Student: The target is a DUF2200 domain-containing protein from Lactobacillaceae. Its sequence is: MPKKDITQMYFNDIYPLYVKKVERKGHTQAEVDQIITWLTGYNQDSLRAILQNEITFEDFFNQAPKFNDQAKLITGTICGVKVENITDPLVQKIRYLDKLIDELAHNKQMAKILRH

The starting design is a 91-residue minibinder: SRKERAINIIEYSLDQMLDRIEAELKERGVSKKRIKRIMKKLEKIVKKIEKELKKMKFEELEEMAYEFFEFLLDRGLMKKLVKFILKIENQ

What is the site like?

Tutor: It spans several target helices and loops, including the N-terminal stretch. Hydrophobic residues such as Met9, Ile14, Leu17 and Tyr18 lie alongside charged ones, including Lys4, Lys21, Arg24 and Asp102. All the structures and outcomes here are computed predictions, untested by experiment.

Student: Does changing binder lysine 47 to glutamate help or hurt?

Tutor: It hurts badly in the prediction. Lys47, in helix 2, has no steady contact with the target, yet with glutamate the binder cannot be placed reliably. The contacts don't explain why. The starting sequence remains the working design, on which the next swap is made.

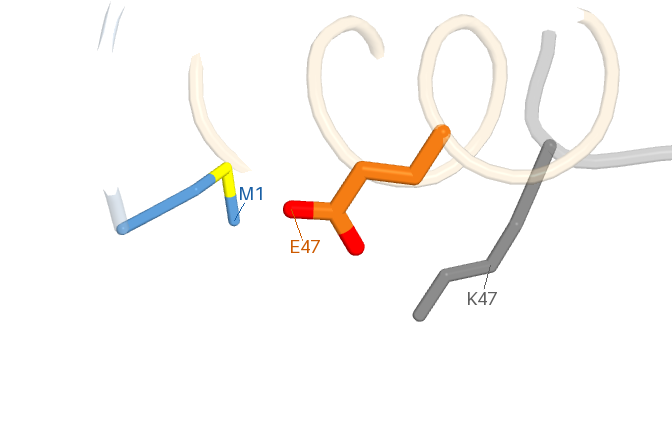
Lysine 47 to glutamate near target Met1, with the old side chain gray, the new one orange and the target blue. These views use one predicted model apiece and draw its polar contacts as dashes; a bond that most other predictions lack is treated as absent in the text.

Student: Would tyrosine 66 to phenylalanine, together with arginine 75 to proline, make binding worse or better?

Tutor: Better, as modelled, and both swaps enter the working design. In binder helix 3, Phe66 gives up a hydrogen bond to target Arg24 but still lies against Leu17, Lys20 and Arg24, and adds Lys21. In helix 4, Pro75 loses arginine's salt bridge to target Asp102 and its contact with His106, but also removes a positive charge near target Lys99. Binder Asp15 loses a hydrogen bond to the target's Lys4 backbone. Better ring packing or reduced repulsion may outweigh these losses, but neither swap can be credited alone.

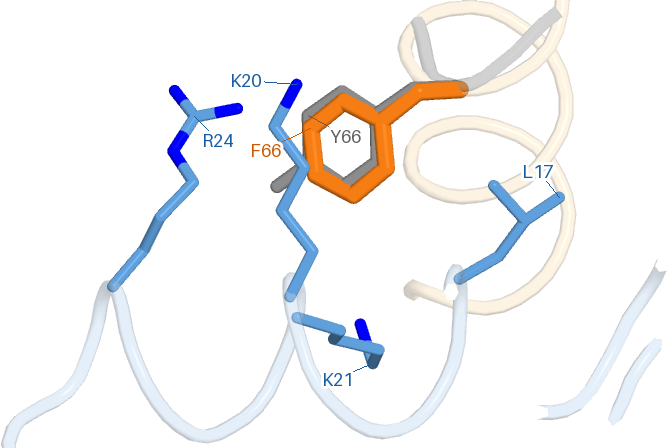
Tyrosine 66 to phenylalanine, with target Leu17, Lys20, Lys21 and Arg24.

Student: Quick question: does glutamate 70 to aspartate improve binding?

Tutor: Yes, predicted binding goes up. Glu70, in binder helix 3, forms a salt bridge with target Arg24. Asp70 pairs with target Lys21 and adds a backbone hydrogen bond to it. The shorter side chain may hold the same charge in a more useful place. This swap is kept.

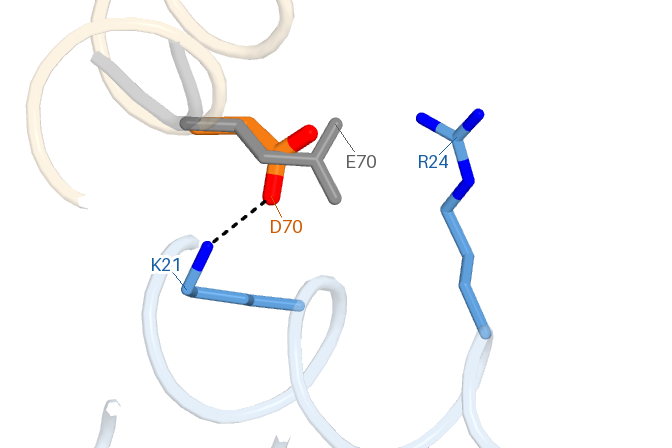
Glutamate 70 to aspartate, with target Lys21 and Arg24.

Student: Does lysine 48 to arginine help or hurt?

Tutor: Neither, by the prediction. This helix 2 position stays positive and has no lasting target contact either way. Binder Leu72 gains contact with target Cys79 without evident benefit, and the working design stays as it is.

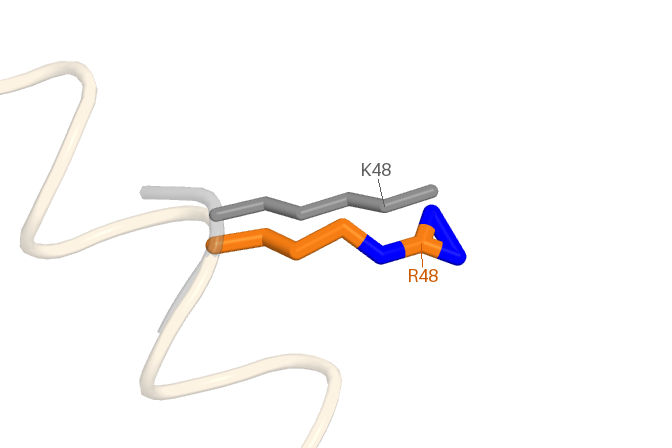
Lysine 48 to arginine, with no target residue close enough to draw.

Student: Hypothetically, would glutamate 50 to alanine make binding worse or better?

Tutor: Neither better nor worse, as computed. Both residues only graze target Met1 from helix 2. Elsewhere, binder Glu11, Leu72 and Asp74 gain contacts with target Met1, Cys79 and His106 respectively, with no net advantage. The swap is dropped.

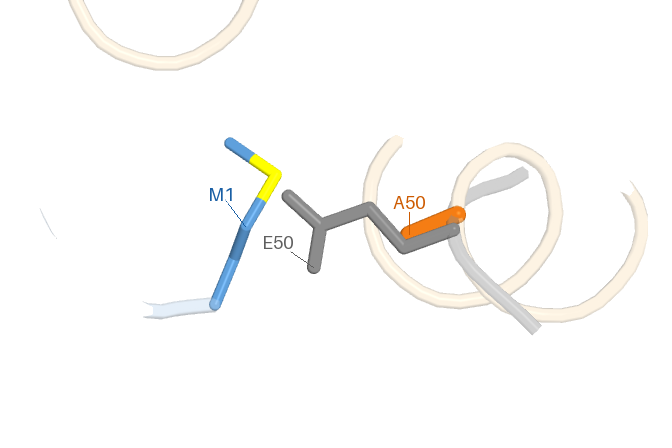
Glutamate 50 to alanine, with target Met1.

Student: Does arginine 5 to histidine, with phenylalanine 66 to tryptophan, make it bind better?

Tutor: No, it is predicted to bind far worse. In helix 1, His5 replaces arginine's salt bridges to target Asp13 and Glu54 with hydrogen bonds, and loses a hydrogen bond to Asn12. Trp66 touches the same target residues as Phe66, and binder Leu72 gains contact with target Cys79. Lost charge pairing or an oversized ring could be responsible, but this step cannot separate them. Neither swap is kept.

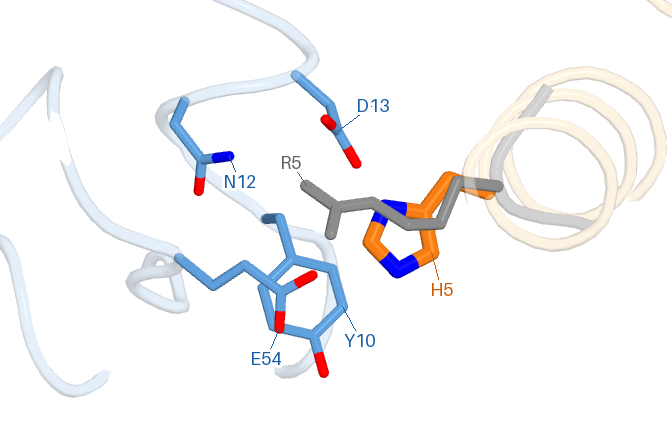
Arginine 5 to histidine, with target Tyr10, Asn12, Asp13 and Glu54.

Student: Does isoleucine 9 to leucine help or hurt?

Tutor: It hurts predicted binding. From helix 1, both side chains rest against target Met9, Ile14 and Leu17, so the contacts alone give no reason. Isoleucine branches closer to the backbone, and that shape may fit this hydrophobic patch better. Ile9 stays.

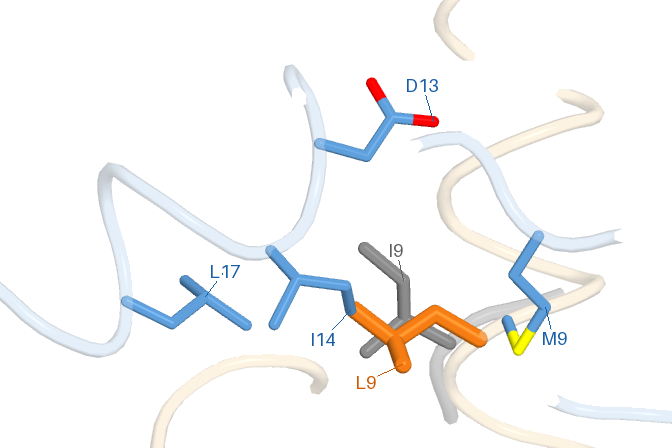
Isoleucine 9 to leucine, with target Met9, Asp13, Ile14 and Leu17.

Student: Would arginine 20 to glutamate make binding worse or better?

Tutor: Far better, in the prediction. Both residues lie against target Cys79 and Gly80 from helix 1. Elsewhere, binder Pro75 gains contact with target Ile78, while binder Arg5 loses its hydrogen bond to target Asn12. No new salt bridge accounts for the gain. Perhaps a long, positive side chain is unwelcome at a site already rich in lysine and arginine. Glu20 joins the working design.

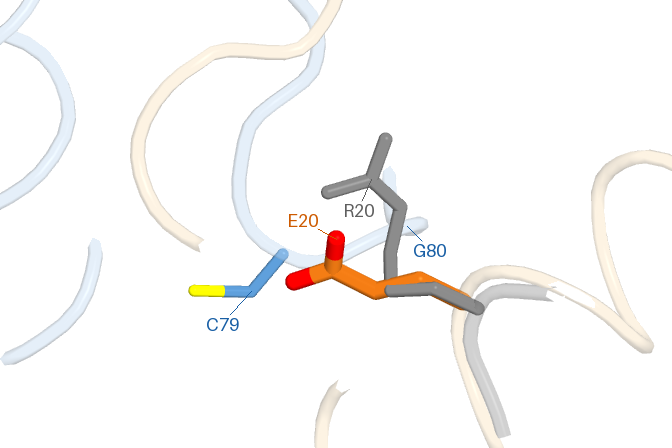
Arginine 20 to glutamate, with target Cys79 and Gly80.

Student: Does aspartate 74 to glutamate improve binding?

Tutor: No, modelled binding is worse. In this binder loop, either acid hydrogen-bonds to target His106 and sits near the like-charged Asp102. Glu74 adds a salt bridge to target Lys21, but binder Asp70 loses its backbone hydrogen bond to that lysine. Binder Leu73 and Pro75 also lose contact with target Tyr18 and Ile78 respectively. The new pairing seems to come at its neighbors' expense, and Asp74 stays.

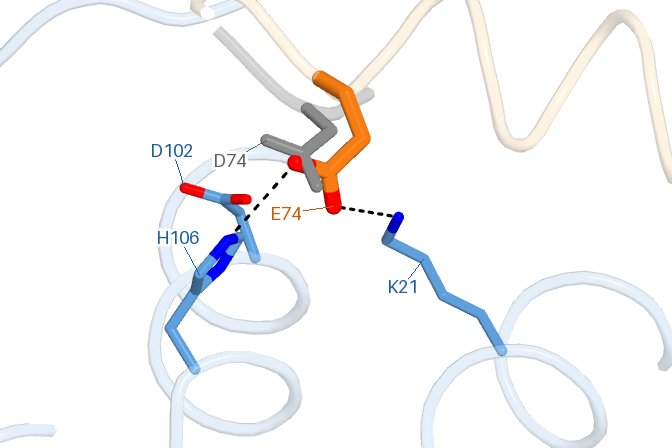
Aspartate 74 to glutamate, with target Lys21, Asp102 and His106.

Student: Do alanine 23 to isoleucine and leucine 25 to methionine together help or hurt?

Tutor: Neither, as computed. Both are in helix 1. Ile23 settles against target Gly80, which alanine only brushes, while position 25 has no steady target contact before or after. The pair is not carried forward.

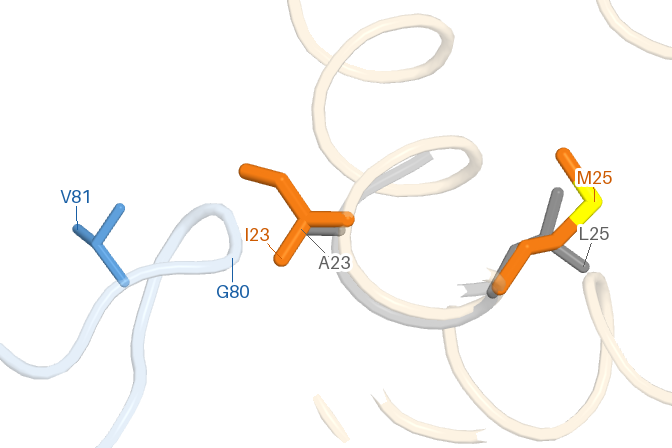
Alanine 23 to isoleucine and leucine 25 to methionine, with target Gly80 and Val81.

Student: Hypothetically, would lysine 33 to arginine make binding worse or better?

Tutor: Neither is expected. One positive side chain replaces another in helix 2, and neither engages the target consistently. The working design keeps Lys33.

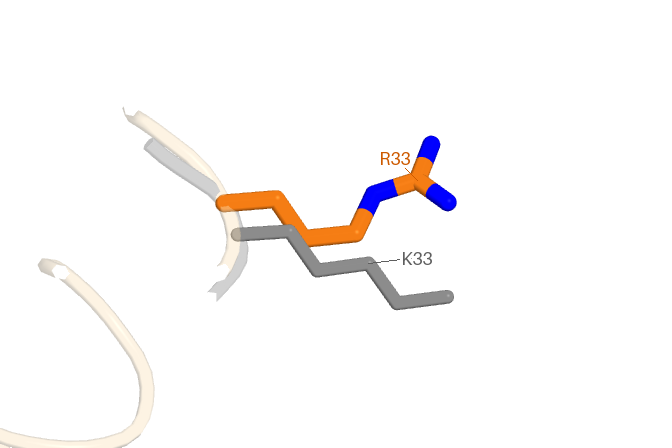
Lysine 33 to arginine, with no target residue near enough to show.

Student: Does arginine 5 to glutamate, plus aspartate 19 to glutamate, make it bind better?

Tutor: No, predicted binding stays about the same. Glu5 loses the salt bridges to target Asp13 and Glu54 and the contact with Tyr10, and puts a negative charge beside those two acids. Further along helix 1, Glu19 preserves the salt bridge to target Lys3. Unless Glu19 compensates, Arg5's bridges matter less than they appear to, which casts suspicion on tryptophan in the earlier His5 and Trp66 pair. Neither swap is kept.

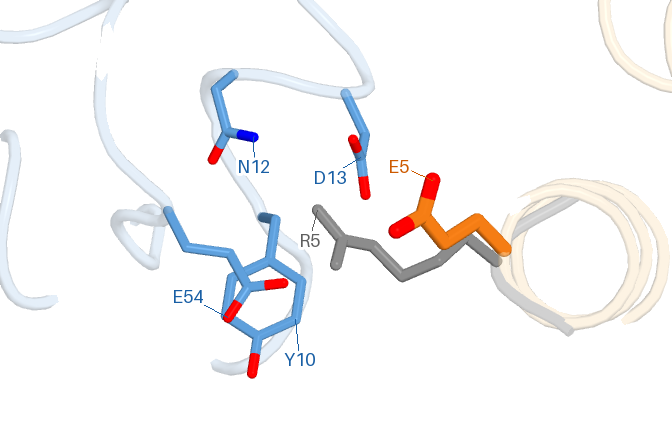
Arginine 5 to glutamate, with target Tyr10, Asn12, Asp13 and Glu54.

Student: Does asparagine 8 to glycine help or hurt?

Tutor: Neither, in the model. Asn8, in helix 1, hydrogen-bonds to target Lys4, whereas glycine only skims Lys4 and Met9. Binder Glu20 gains a hydrogen bond to the backbone of target Gly80, which might offset the loss. Asn8 stays.

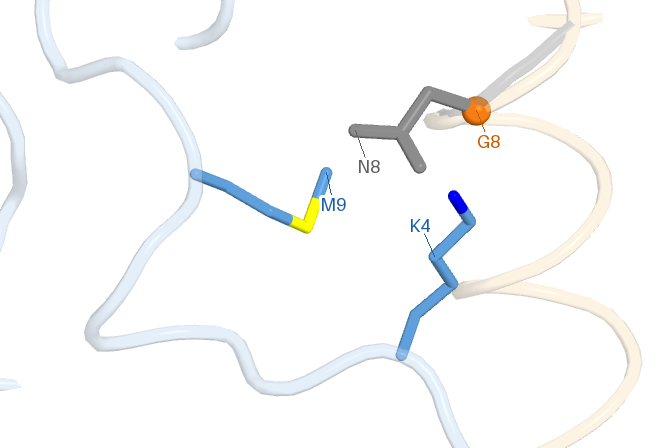
Asparagine 8 to glycine, with target Lys4 and Met9.

Student: Would alanine 23 to isoleucine on its own make binding worse or better?

Tutor: Neither better nor worse, as predicted. The larger side chain again makes fuller contact with target Gly80, but a glycine probably offers little hydrophobic surface to bury. The working design keeps Ala23.

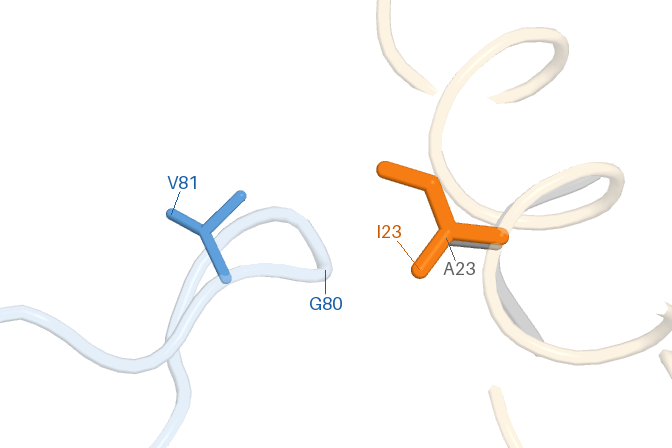
Alanine 23 to isoleucine, with target Gly80 and Val81.

Student: Quick question: does glutamate 20 to glutamine, with glutamate 50 to lysine, improve binding?

Tutor: No, computed binding is about the same. Gln20 keeps the contacts with target Cys79 and Gly80, and Lys50 just reaches target Met1, where Glu50 has no steady contact. This suggests that the earlier gain at position 20 comes more from removing arginine than from adding a negative charge, though the second swap leaves some doubt. Both are dropped.

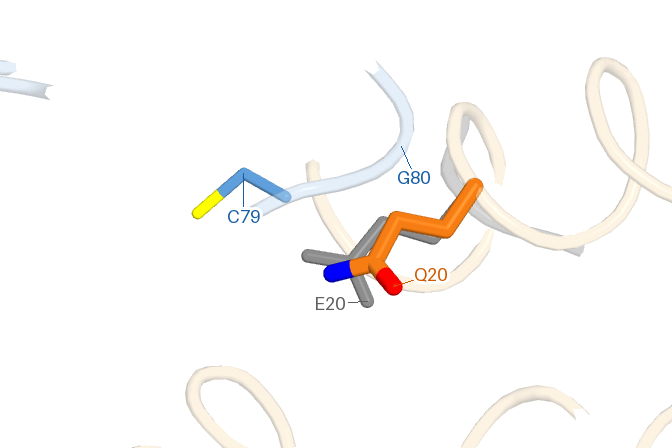
Glutamate 20 to glutamine, with target Cys79 and Gly80.

Student: Does isoleucine 88 to valine help or hurt?

Tutor: Neither, by the prediction. This helix 4 position has no lasting target contact with either side chain. The hydrogen bond from binder Glu20 to the target's Gly80 backbone appears again, without evident benefit. Ile88 stays.

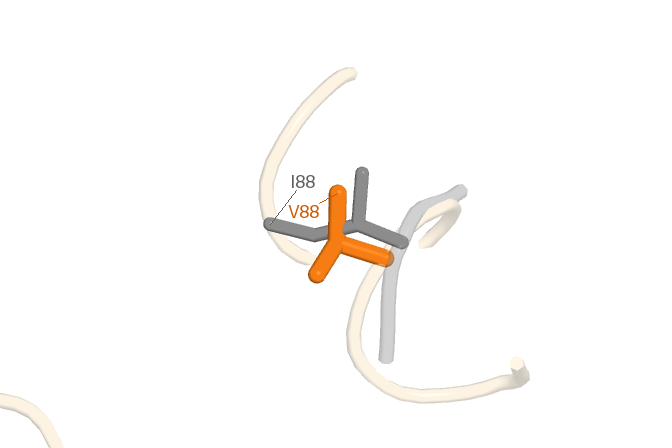
Isoleucine 88 to valine, with no target residue close enough to draw.

Student: Would lysine 47 to glutamate, now with glutamate 50 to phenylalanine, make binding worse or better?

Tutor: Neither, as modelled. These helix 2 positions make no steady target contact before or after, and the swaps are not kept. Glu47, so damaging in the first step, is tolerated here. Both the working design and the accompanying swap differ, so the cause is unclear.

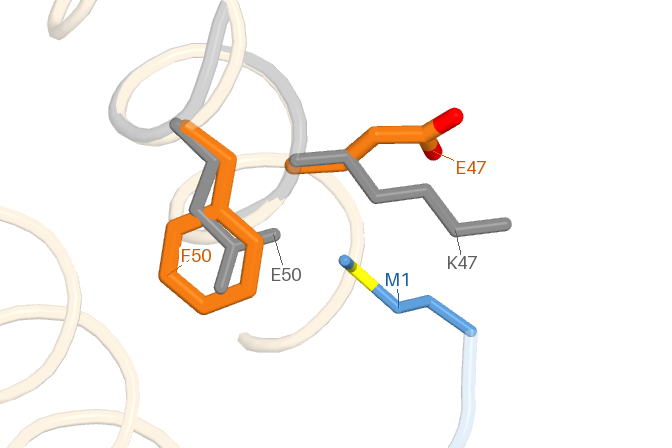
Glutamate 50 to phenylalanine and lysine 47 to glutamate, with target Met1.

Student: Which design comes out best overall?

Tutor: The one carrying arginine 20 to glutamate, tyrosine 66 to phenylalanine, glutamate 70 to aspartate and arginine 75 to proline. It is predicted to bind far better than the start, with a confidently modelled interface. Its sequence is: SRKERAINIIEYSLDQMLDEIEAELKERGVSKKRIKRIMKKLEKIVKKIEKELKKMKFEELEEMAFEFFDFLLDPGLMKKLVKFILKIENQ

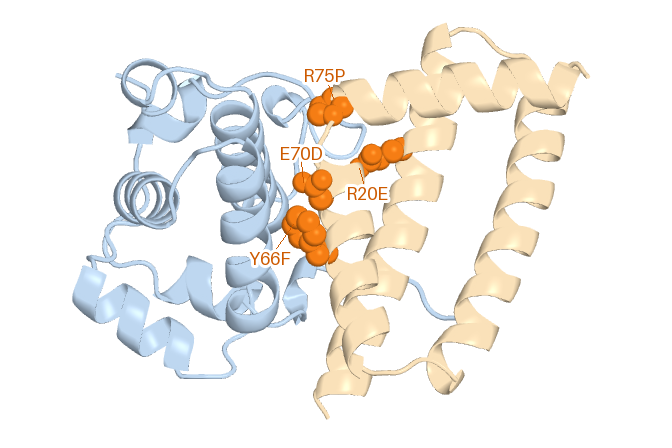
The final complex, with the target pale blue, the binder pale orange and the side chains that differ from the start as orange spheres.

Student: So what does this target want from a binder?

Tutor: The predictions favor a hydrophobic center supplied by helices 1 and 3. Binder Ile9 and Phe69 cover target Ile14 and Leu17, binder Tyr12 meets target Ile6 and Met9, and binder Leu73 lies against target Tyr18 and Ile78. Phe66 and Pro75 are favored as a pair.

Around that center, binder acids meet target bases: Glu11 with Lys4, Asp19 with Lys3, Glu67 with Arg24, and Asp70 with both Lys21 and Arg24 in the final model. Of these, only position 70 is varied alone, and it prefers the shorter acid. Position 20 does well with glutamate, and apparently with glutamine too.

The predictions argue against arginine at 20, leucine at 9, glutamate at 74, and histidine at 5 combined with tryptophan at 66. Glutamate at 47 is a risk that depends on context. Conservative swaps away from the interface offer little, and an extra salt bridge is best avoided if it disturbs the contacts around it.